# Substitutions in an antibody Fv directed at PilT

The target is the bacterial twitching motility protein PilT: MILLDTHTWVWWLTHPEKVSLSAQQTIKQATKEGEVGISAISCWEVAMLVAKGRLGFSVDVEAWVEKALSLGEMKLLELTPQIAIRATRLPGDFHGDPADRFLISTAMTHGIVLVTKDEAIHKYPHCRSIW

The starting Fv, with heavy (H:) and light (L:) chains each numbered sequentially: VH: QVQLQQSGAELVKPGASVKLSCTPSGFTSTSYVTQWVKQRPEQGLEWIGRIFLIDGATKYDPKFQGKATITADTSSNTAYLQLSSLTSEDTAVYYCASETLLDISLGDSIYWGQGTTVTVSS VL: DIEMTQSPSSLGVSVGEKVTMSCKSSQNLLSKYFNLSSLAWYQQKPGQSPKLLIYWDSYRASGVPDRFTGTGSGTDFTLTISSVKAEDLAVYYCQQSLGGPRTFGAGTKLELK

The two are predicted to dock like this:
Amino acid sequence: MILLDTHTWVWWLTHPEKVSLSAQQTIKQATKEGEVGISAISCWEVAMLVAKGRLGFSVDVEAWVEKALSLGEMKLLELTPQIAIRATRLPGDFHGDPADRFLISTAMTHGIVLVTKDEAIHKYPHCRSIW
Amino acid sequence: QVQLQQSGAELVKPGASVKLSCTPSGFTSTSYVTQWVKQRPEQGLEWIGRIFLIDGATKYDPKFQGKATITADTSSNTAYLQLSSLTSEDTAVYYCASETLLDISLGDSIYWGQGTTVTVSS
Amino acid sequence: DIEMTQSPSSLGVSVGEKVTMSCKSSQNLLSKYFNLSSLAWYQQKPGQSPKLLIYWDSYRASGVPDRFTGTGSGTDFTLTISSVKAEDLAVYYCQQSLGGPRTFGAGTKLELK
């Protein structure tokens, strides 16, 4: 199983050319196996961008999220109490925003790779990440 | 505004094959689910199948397994419907319809082509 | 396949009348995360491509007049036209997209008297 960060999730469904060739190949393979994960925090991030006027859809954000998860046969990974607490206790030095910490915590808790363009995450040695 | 341009009318003989095309114009998002729909004269709509343009994954109505083949060219975002072993039952208008999740500038999430008439005549 | 049953097959009305038509699915169409059913309504005028009216059971597509309302959930759905206009002469189809294949109902033909 792989985990997409929020930008990778949105780009994969809308502008896949913005996703690196290596990430595209990984996502395509995981899709065939039904092993693409999306965090509930990414649903929150998309909704926040819509509420702030930074992102807009032709449909309501609830309908967009429902369709996005079903189109890719993606698995929603819950923001559990364990993941939320571990996000405050990440080993080593990571000073990213809360959403990045939740994504890292989700990936580490499930033992899976995070697909992200974010260089701060790539520099973080305790979370496997690809781009 | 995105529009789907379908290939022109086809007059074909029984037993032949035909390949129909569906190309978006106005170039927007490249992430499409493209569906194909059959409508026989004075009859309702029949869903044939769809292709997810990102990975080429297809699904078909079982009635069209072996009859229809859906493919795509990702460089042009063109979807194709090939119909094989044509009979009089294949005489119909064939529509494509495409949907995207994030075409904010266009408003609607699904777009229909104008239809392609296929006539199978002995 | 999920079977979609529309009724009536045809309906004769006068301009200004309220119209309702029914679509029933053989299976529950509720989405996994929200109370949205994977049900769309299409209008098809003679010689034209289908036009999306309603998606996710009740959301009006862009440019669709307020007189068109989708209601219902799960298995039973209704399209309502609050005051019919002459331009509403068409066949109306429902379609589910929960399953694959994405099946259509047989249609309801709206005829003006």

All structures and effects on binding are computed estimates, untested by experiment.

## Trial 1

The binder bearing L:S31->Q + L:Y59->H is predicted to underperform the starting design. Originally, L:S31 hydrogen-bonds to target E66 and L:Y59 rests against target D60. The variant cannot be placed reliably, so its contacts are unknown. Glutamine may be too long to replace serine's short-range bond, but either substitution could be responsible, and both are dropped.

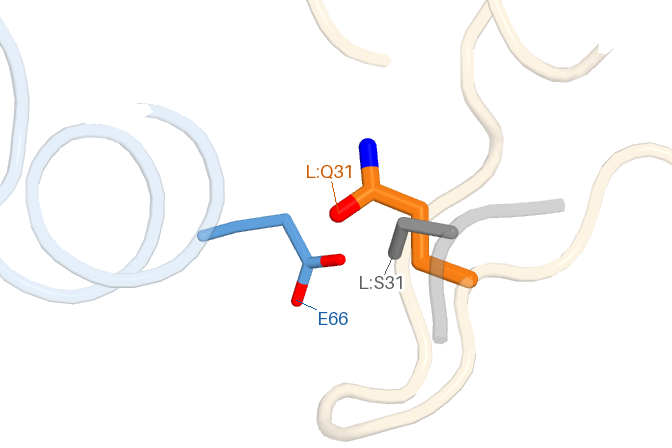
L:S31->Q beside target E66, with the old side chain in gray, the new one in orange and the target in blue. These views use one predicted model apiece and draw its polar contacts as dashes; the text follows the consensus of the predictions, so the two can differ.

## Trial 2

Think of H:F52->L + L:F34->W as a predicted downgrade to binding. In the starting design, H:F52 lies against target L71, while L:F34 covers E62, V65 and E66 and makes a backbone hydrogen bond to E66. Shrinking one side chain and enlarging the other could spoil either fit, but no dependable pose shows which. The starting design stands.

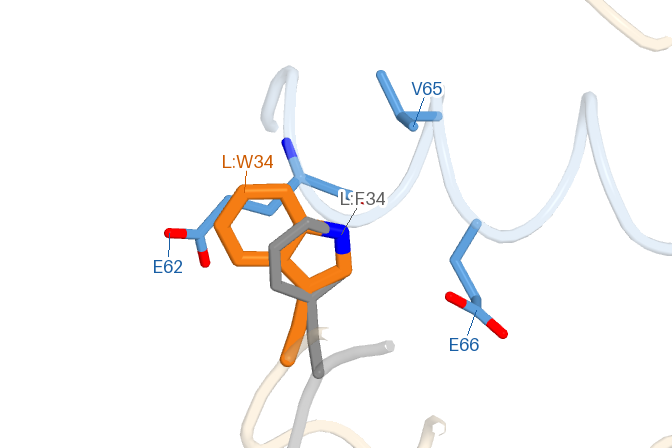
L:F34->W with target E62, V65 and E66.

## Trial 3

The substitution is L:S31->H. Predicted outcome: loss of affinity. The modeled complex is again uncertain, but this time the cost belongs to one position. An imidazole ring probably cannot sit where the small hydroxyl bonds to target E66. Serine stays.

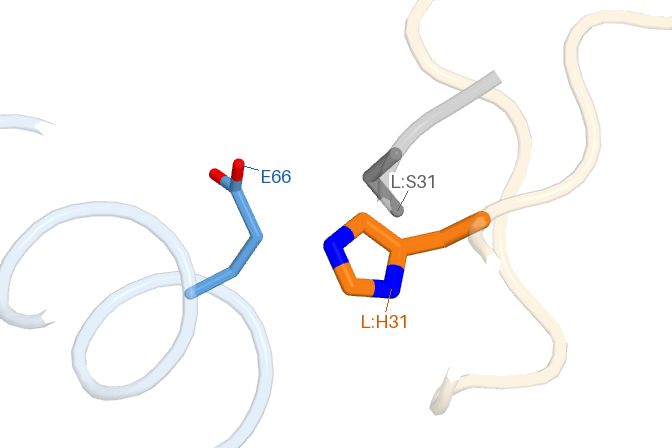
L:S31->H next to target E66.

## Trial 4

Here is what H:D55->A does to this binder: it raises predicted affinity by a large margin. In the second heavy-chain loop, aspartate only grazes target K28 and T31, whereas alanine packs against T31. H:F52 also reaches T31 and G72, and H:E99 reaches L71, although L:K32 and L:Y33 lose their backbone hydrogen bonds to E66.

A carboxylate is costly to strip of water without a good partner, so removing it plausibly lets the loop settle closer. This becomes the best design so far.

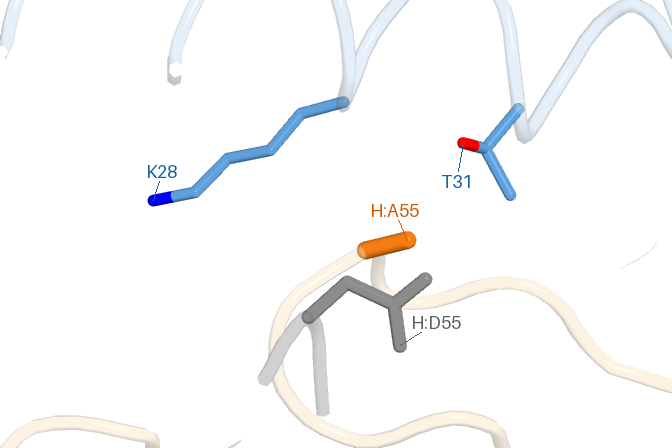
H:D55->A with target K28 and T31.

## Trial 5

The binder bearing H:S105->H is predicted to perform like the best design so far. Neither residue holds a steady contact from this spot in the third heavy-chain loop. H:D108 loses its salt bridge to target K67 with no evident penalty, suggesting that this ion pair is dispensable. The substitution is not kept.

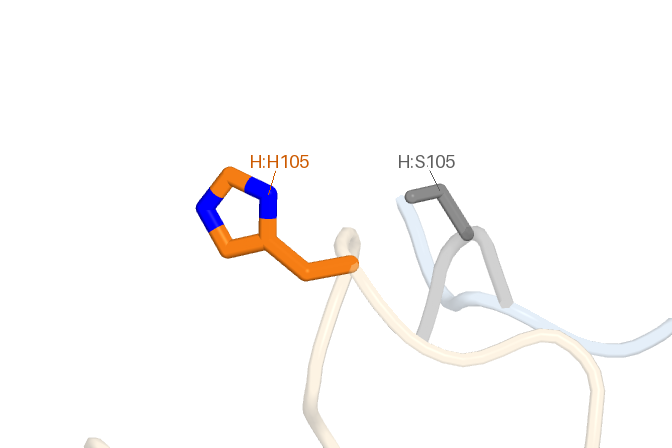
H:S105->H, with the old binder laid onto the new pose and no target residue near enough to draw.

## Trial 6

Think of H:A57->V + L:Y59->T as an upgrade to predicted binding. Alanine at H:57 scarcely reaches target T31 and E73; the branched valine packs against both and against K32. Elsewhere, H:L102 gains contact with T14 and H:D108 loses contact with K67.

L:Y59 has no stable contact by this stage, nor does its replacement. Better filling by valine is the likelier explanation, though it is not tested alone. Both substitutions are carried forward.

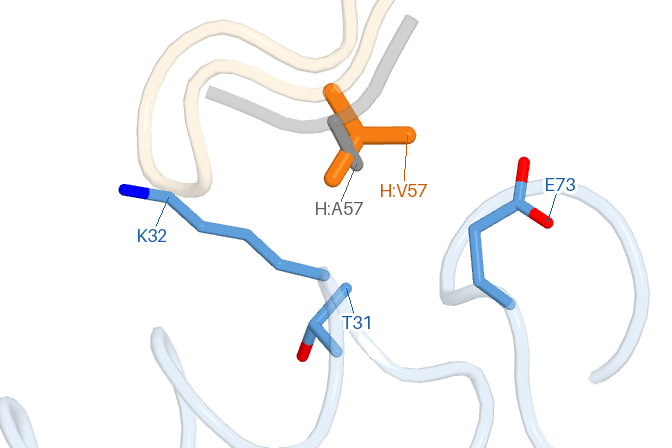
H:A57->V with target T31, K32 and E73.

## Trial 7

The substitutions are H:E99->F + L:F34->L. Predicted outcome: a large loss of affinity. Phenylalanine cannot reproduce the salt bridge from H:E99 to target K67, and leucine removes the ring lying over E62, V65 and E66. No trustworthy pose emerges, and the pair alone cannot apportion the loss. Neither is retained.

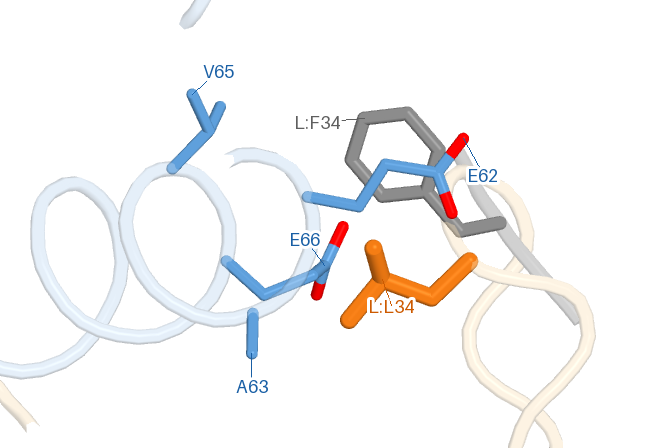
L:F34->L with target E62, A63, V65 and E66, the variant laid onto the earlier design's pose.

## Trial 8

Here is what L:F34->L does by itself: it sharply lowers predicted affinity. Leucine still touches target E62 and E66 but no longer reaches V65, and a regained hydrogen bond from L:S31 to E66 does not compensate. The broad ring seems necessary to span this stretch of helix, including the nonpolar stems of the glutamates.

Phenylalanine stays. Since this substitution is so costly alone, the preceding trial says little about H:E99.

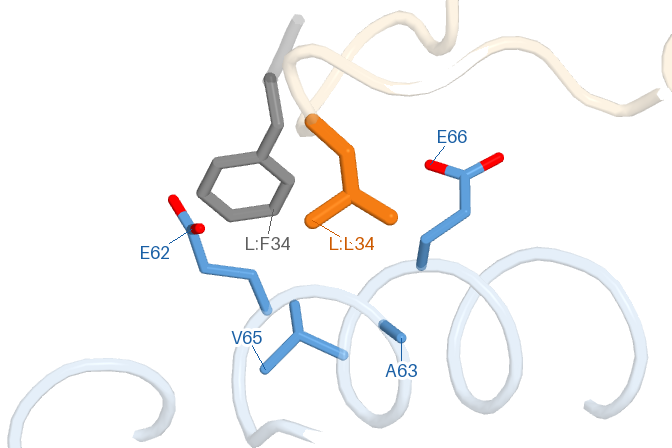
L:F34->L with target E62, A63, V65 and E66.

## Trial 9

The binder bearing H:L106->V is expected to match the best design so far. The backbone hydrogen bond from H:106 to target S58 fades to a glancing contact, while L:S31 regains its bond to E66. These changes may offset each other, or the S58 contact may simply matter little. Leucine is retained.

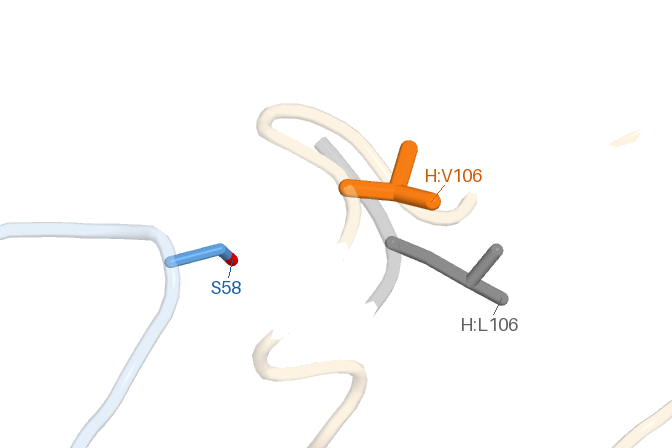
H:L106->V beside target S58.

## Trial 10

Think of H:I104->Q + L:S97->F as a predicted upgrade to binding. Isoleucine packs on the target loop at G56 and F57, whereas glutamine only brushes G56. Position L:97, in the third light-chain loop, has no steady contact before or after.

The local contacts therefore do not explain the gain. It may be indirect, since L:S31 and the backbone of L:Y33 both recover hydrogen bonds to target E66. Neither substitution can be credited separately, and both enter the best design so far.

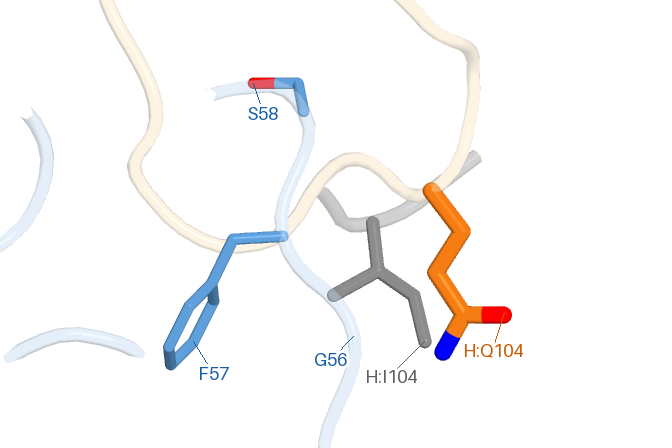
H:I104->Q with target G56, F57 and S58.

## Trial 11

The substitutions are H:L106->V + L:G99->S. Predicted outcome: essentially unchanged affinity. H:106 gives up what is now a marginal contact with target S58, and L:99 stays clear of the target with either residue. A hydrogen bond from H:S31 to the backbone of target L13 appears without evident benefit. Both positions seem tolerant of these modest changes, and neither is adopted.

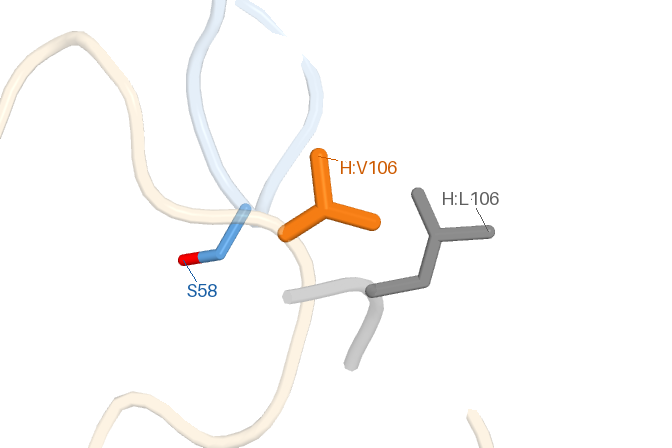
H:L106->V near target S58, with the old binder laid onto the new pose.

## Trial 12

Here is what H:T30->N + H:G56->D does: it leaves predicted affinity about the same. Threonine skims target T14, P16 and E17, and asparagine skims only P16. Glycine has no steady contact, and the new aspartate approaches K28 and K32 without forming a salt bridge. Opposite charges at a wet rim often gain little from proximity alone. The pair is set aside.

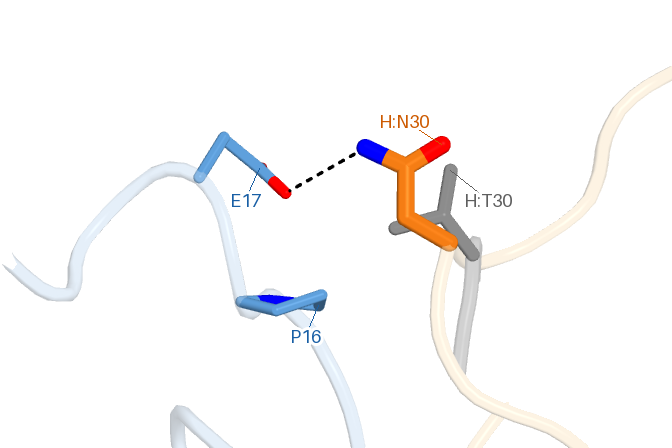
H:T30->N with target P16 and E17.

## Trial 13

The binder bearing H:F52->M + H:S109->E is predicted to underperform the best design so far. H:F52 spans target W12, T31 and G72, but the slimmer, flexible methionine keeps only G72. H:S109 hydrogen-bonds to K67, while glutamate makes no lasting contact despite its complementary charge. Either loss could account for the result, and both original residues remain.

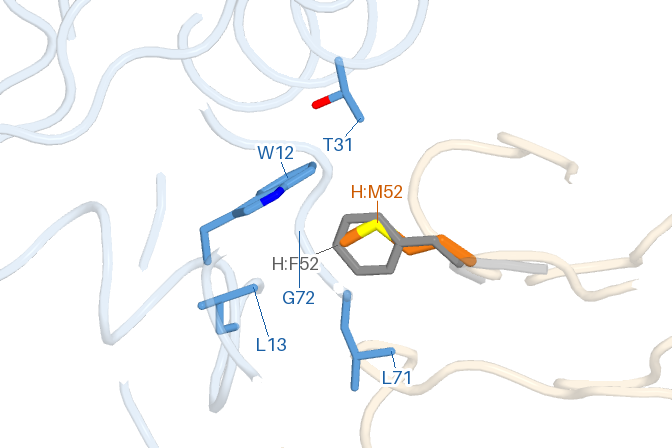
H:F52->M among target W12, L13, T31, L71 and G72.

## Trial 14

Think of L:S31->H, now on the improved binder, as a large predicted downgrade. Histidine still touches target E66 but loses serine's hydrogen bond. Nearby L:Y33 also loses its backbone bond to E66 and its packing on E66 and L69. The bulkier residue apparently disturbs the first light-chain loop, consistent with both earlier trials that enlarged this position. Serine stays.

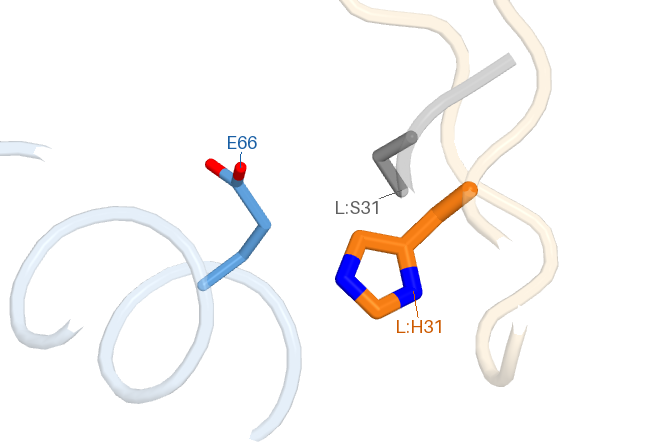
L:S31->H against target E66.

## Trial 15

The substitutions are H:R50->E + L:W56->N. Predicted outcome: loss of affinity. The charge reversal removes a salt bridge to target E73. Asparagine, replacing an indole that covers A63 and E66, hardly reaches A63.

L:K32 gains a backbone bond to E66, but contacts from H:S31 to P16, H:V57 to E73 and L:L36 to E62 disappear. Both substitutions plausibly contribute, and neither is kept.

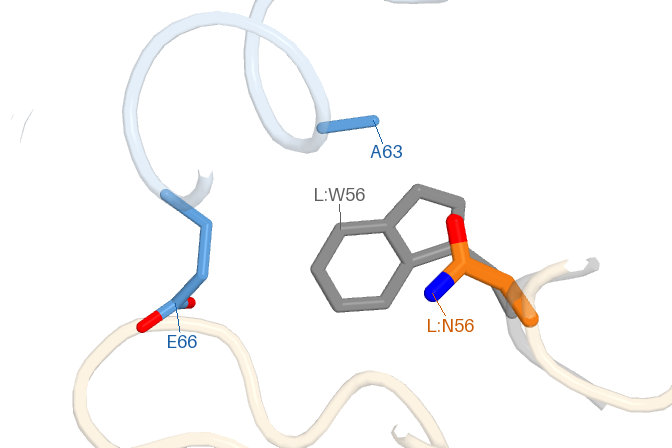
L:W56->N with target A63 and E66.

## Trial 16

Here is what H:D103->H + L:K32->Y does: it lowers predicted affinity. Histidine packs against target L55, G56 and F57, where aspartate only grazed F57 and S58. At L:32, lysine and tyrosine both make slight contact with E66.

The added packing does not explain a loss. Removing a positive charge near the acidic target helix may hurt, but this remains conjecture. The pair is discarded.

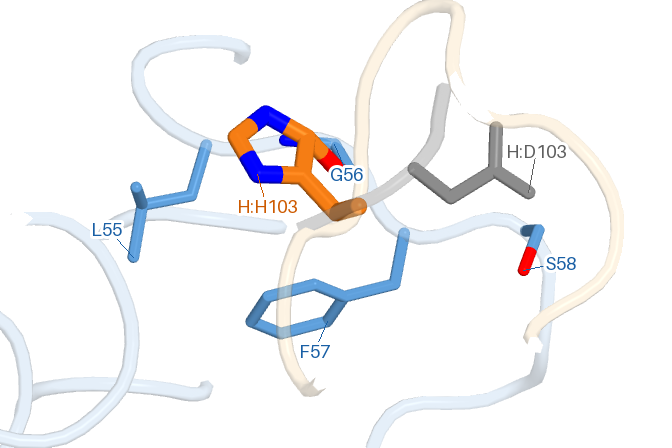
H:D103->H with target L55, G56, F57 and S58.

## Trial 17

The binder bearing H:V33->L + L:K32->T is predicted to fall far below the best design so far. Both valine and leucine pack on target L71, and L:32 goes from grazing E66 to bonding with it through the backbone. These contacts give no reason for the decline. Leucine may crowd a snug site, or the lysine's charge may matter, as it is also lost in the preceding trial. Neither substitution is carried forward.

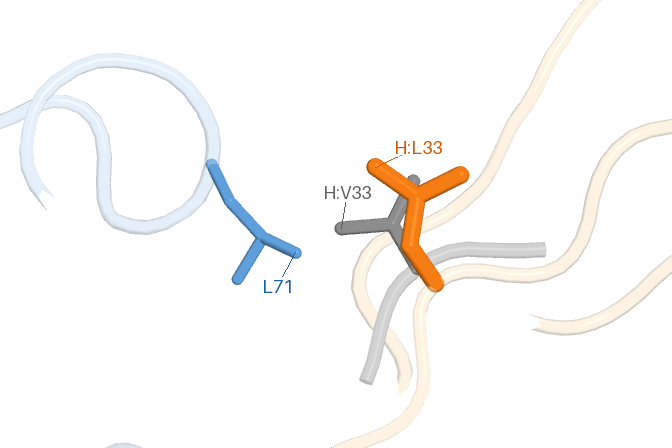
H:V33->L against target L71.

## What the target favors

The best design overall comes from trial 10 and is predicted to bind far better than the start. It carries H:D55->A + H:A57->V + H:I104->Q + L:Y59->T + L:S97->F, and its interface is modeled with confidence.

Its sequence: VH: QVQLQQSGAELVKPGASVKLSCTPSGFTSTSYVTQWVKQRPEQGLEWIGRIFLIAGVTKYDPKFQGKATITADTSSNTAYLQLSSLTSEDTAVYYCASETLLDQSLGDSIYWGQGTTVTVSS VL: DIEMTQSPSSLGVSVGEKVTMSCKSSQNLLSKYFNLSSLAWYQQKPGQSPKLLIYWDSTRASGVPDRFTGTGSGTDFTLTISSVKAEDLAVYYCQQFLGGPRTFGAGTKLELK

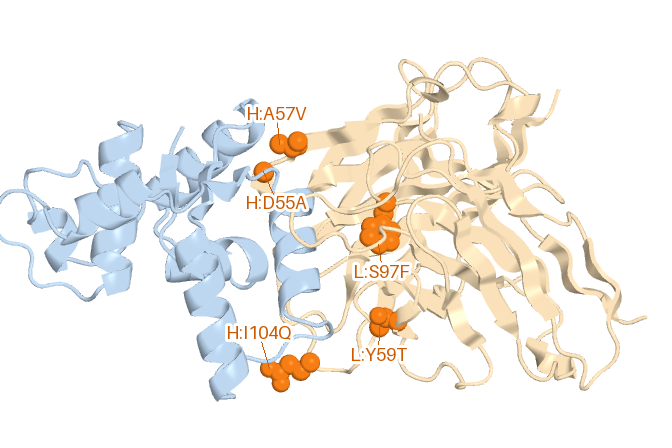
The whole final complex, with the target in pale blue, the binder in pale orange and side chains that differ from the start as orange spheres.

Along the target helix from E62 to L71, the predictions favor aromatic cover and close-fitting hydrogen bonds. The clearest requirements are phenylalanine at L:34, over E62, V65 and E66, and a small serine at L:31, bonded to E66. L:Y33 and L:W56 extend that cover, H:V33 meets L71, and H:L101 packs on L13, W64, K67 and A68.

Around target T31, the models prefer compact nonpolar residues: alanine at H:55 and probably valine at H:57, alongside the ring of H:F52. Charges appear useful where they pair directly, as H:R50 and H:K59 do with E73 and H:E99 does with K67, though none is tested in isolation.

The predictions argue against aspartate at H:55, bulk at L:31 and leucine at L:34. Less certainly, they caution against replacing H:V33, H:R50, H:F52, L:K32 or L:W56, each changed only as part of a pair. They give little reason to pursue more contact with the target's G56 to S58 loop.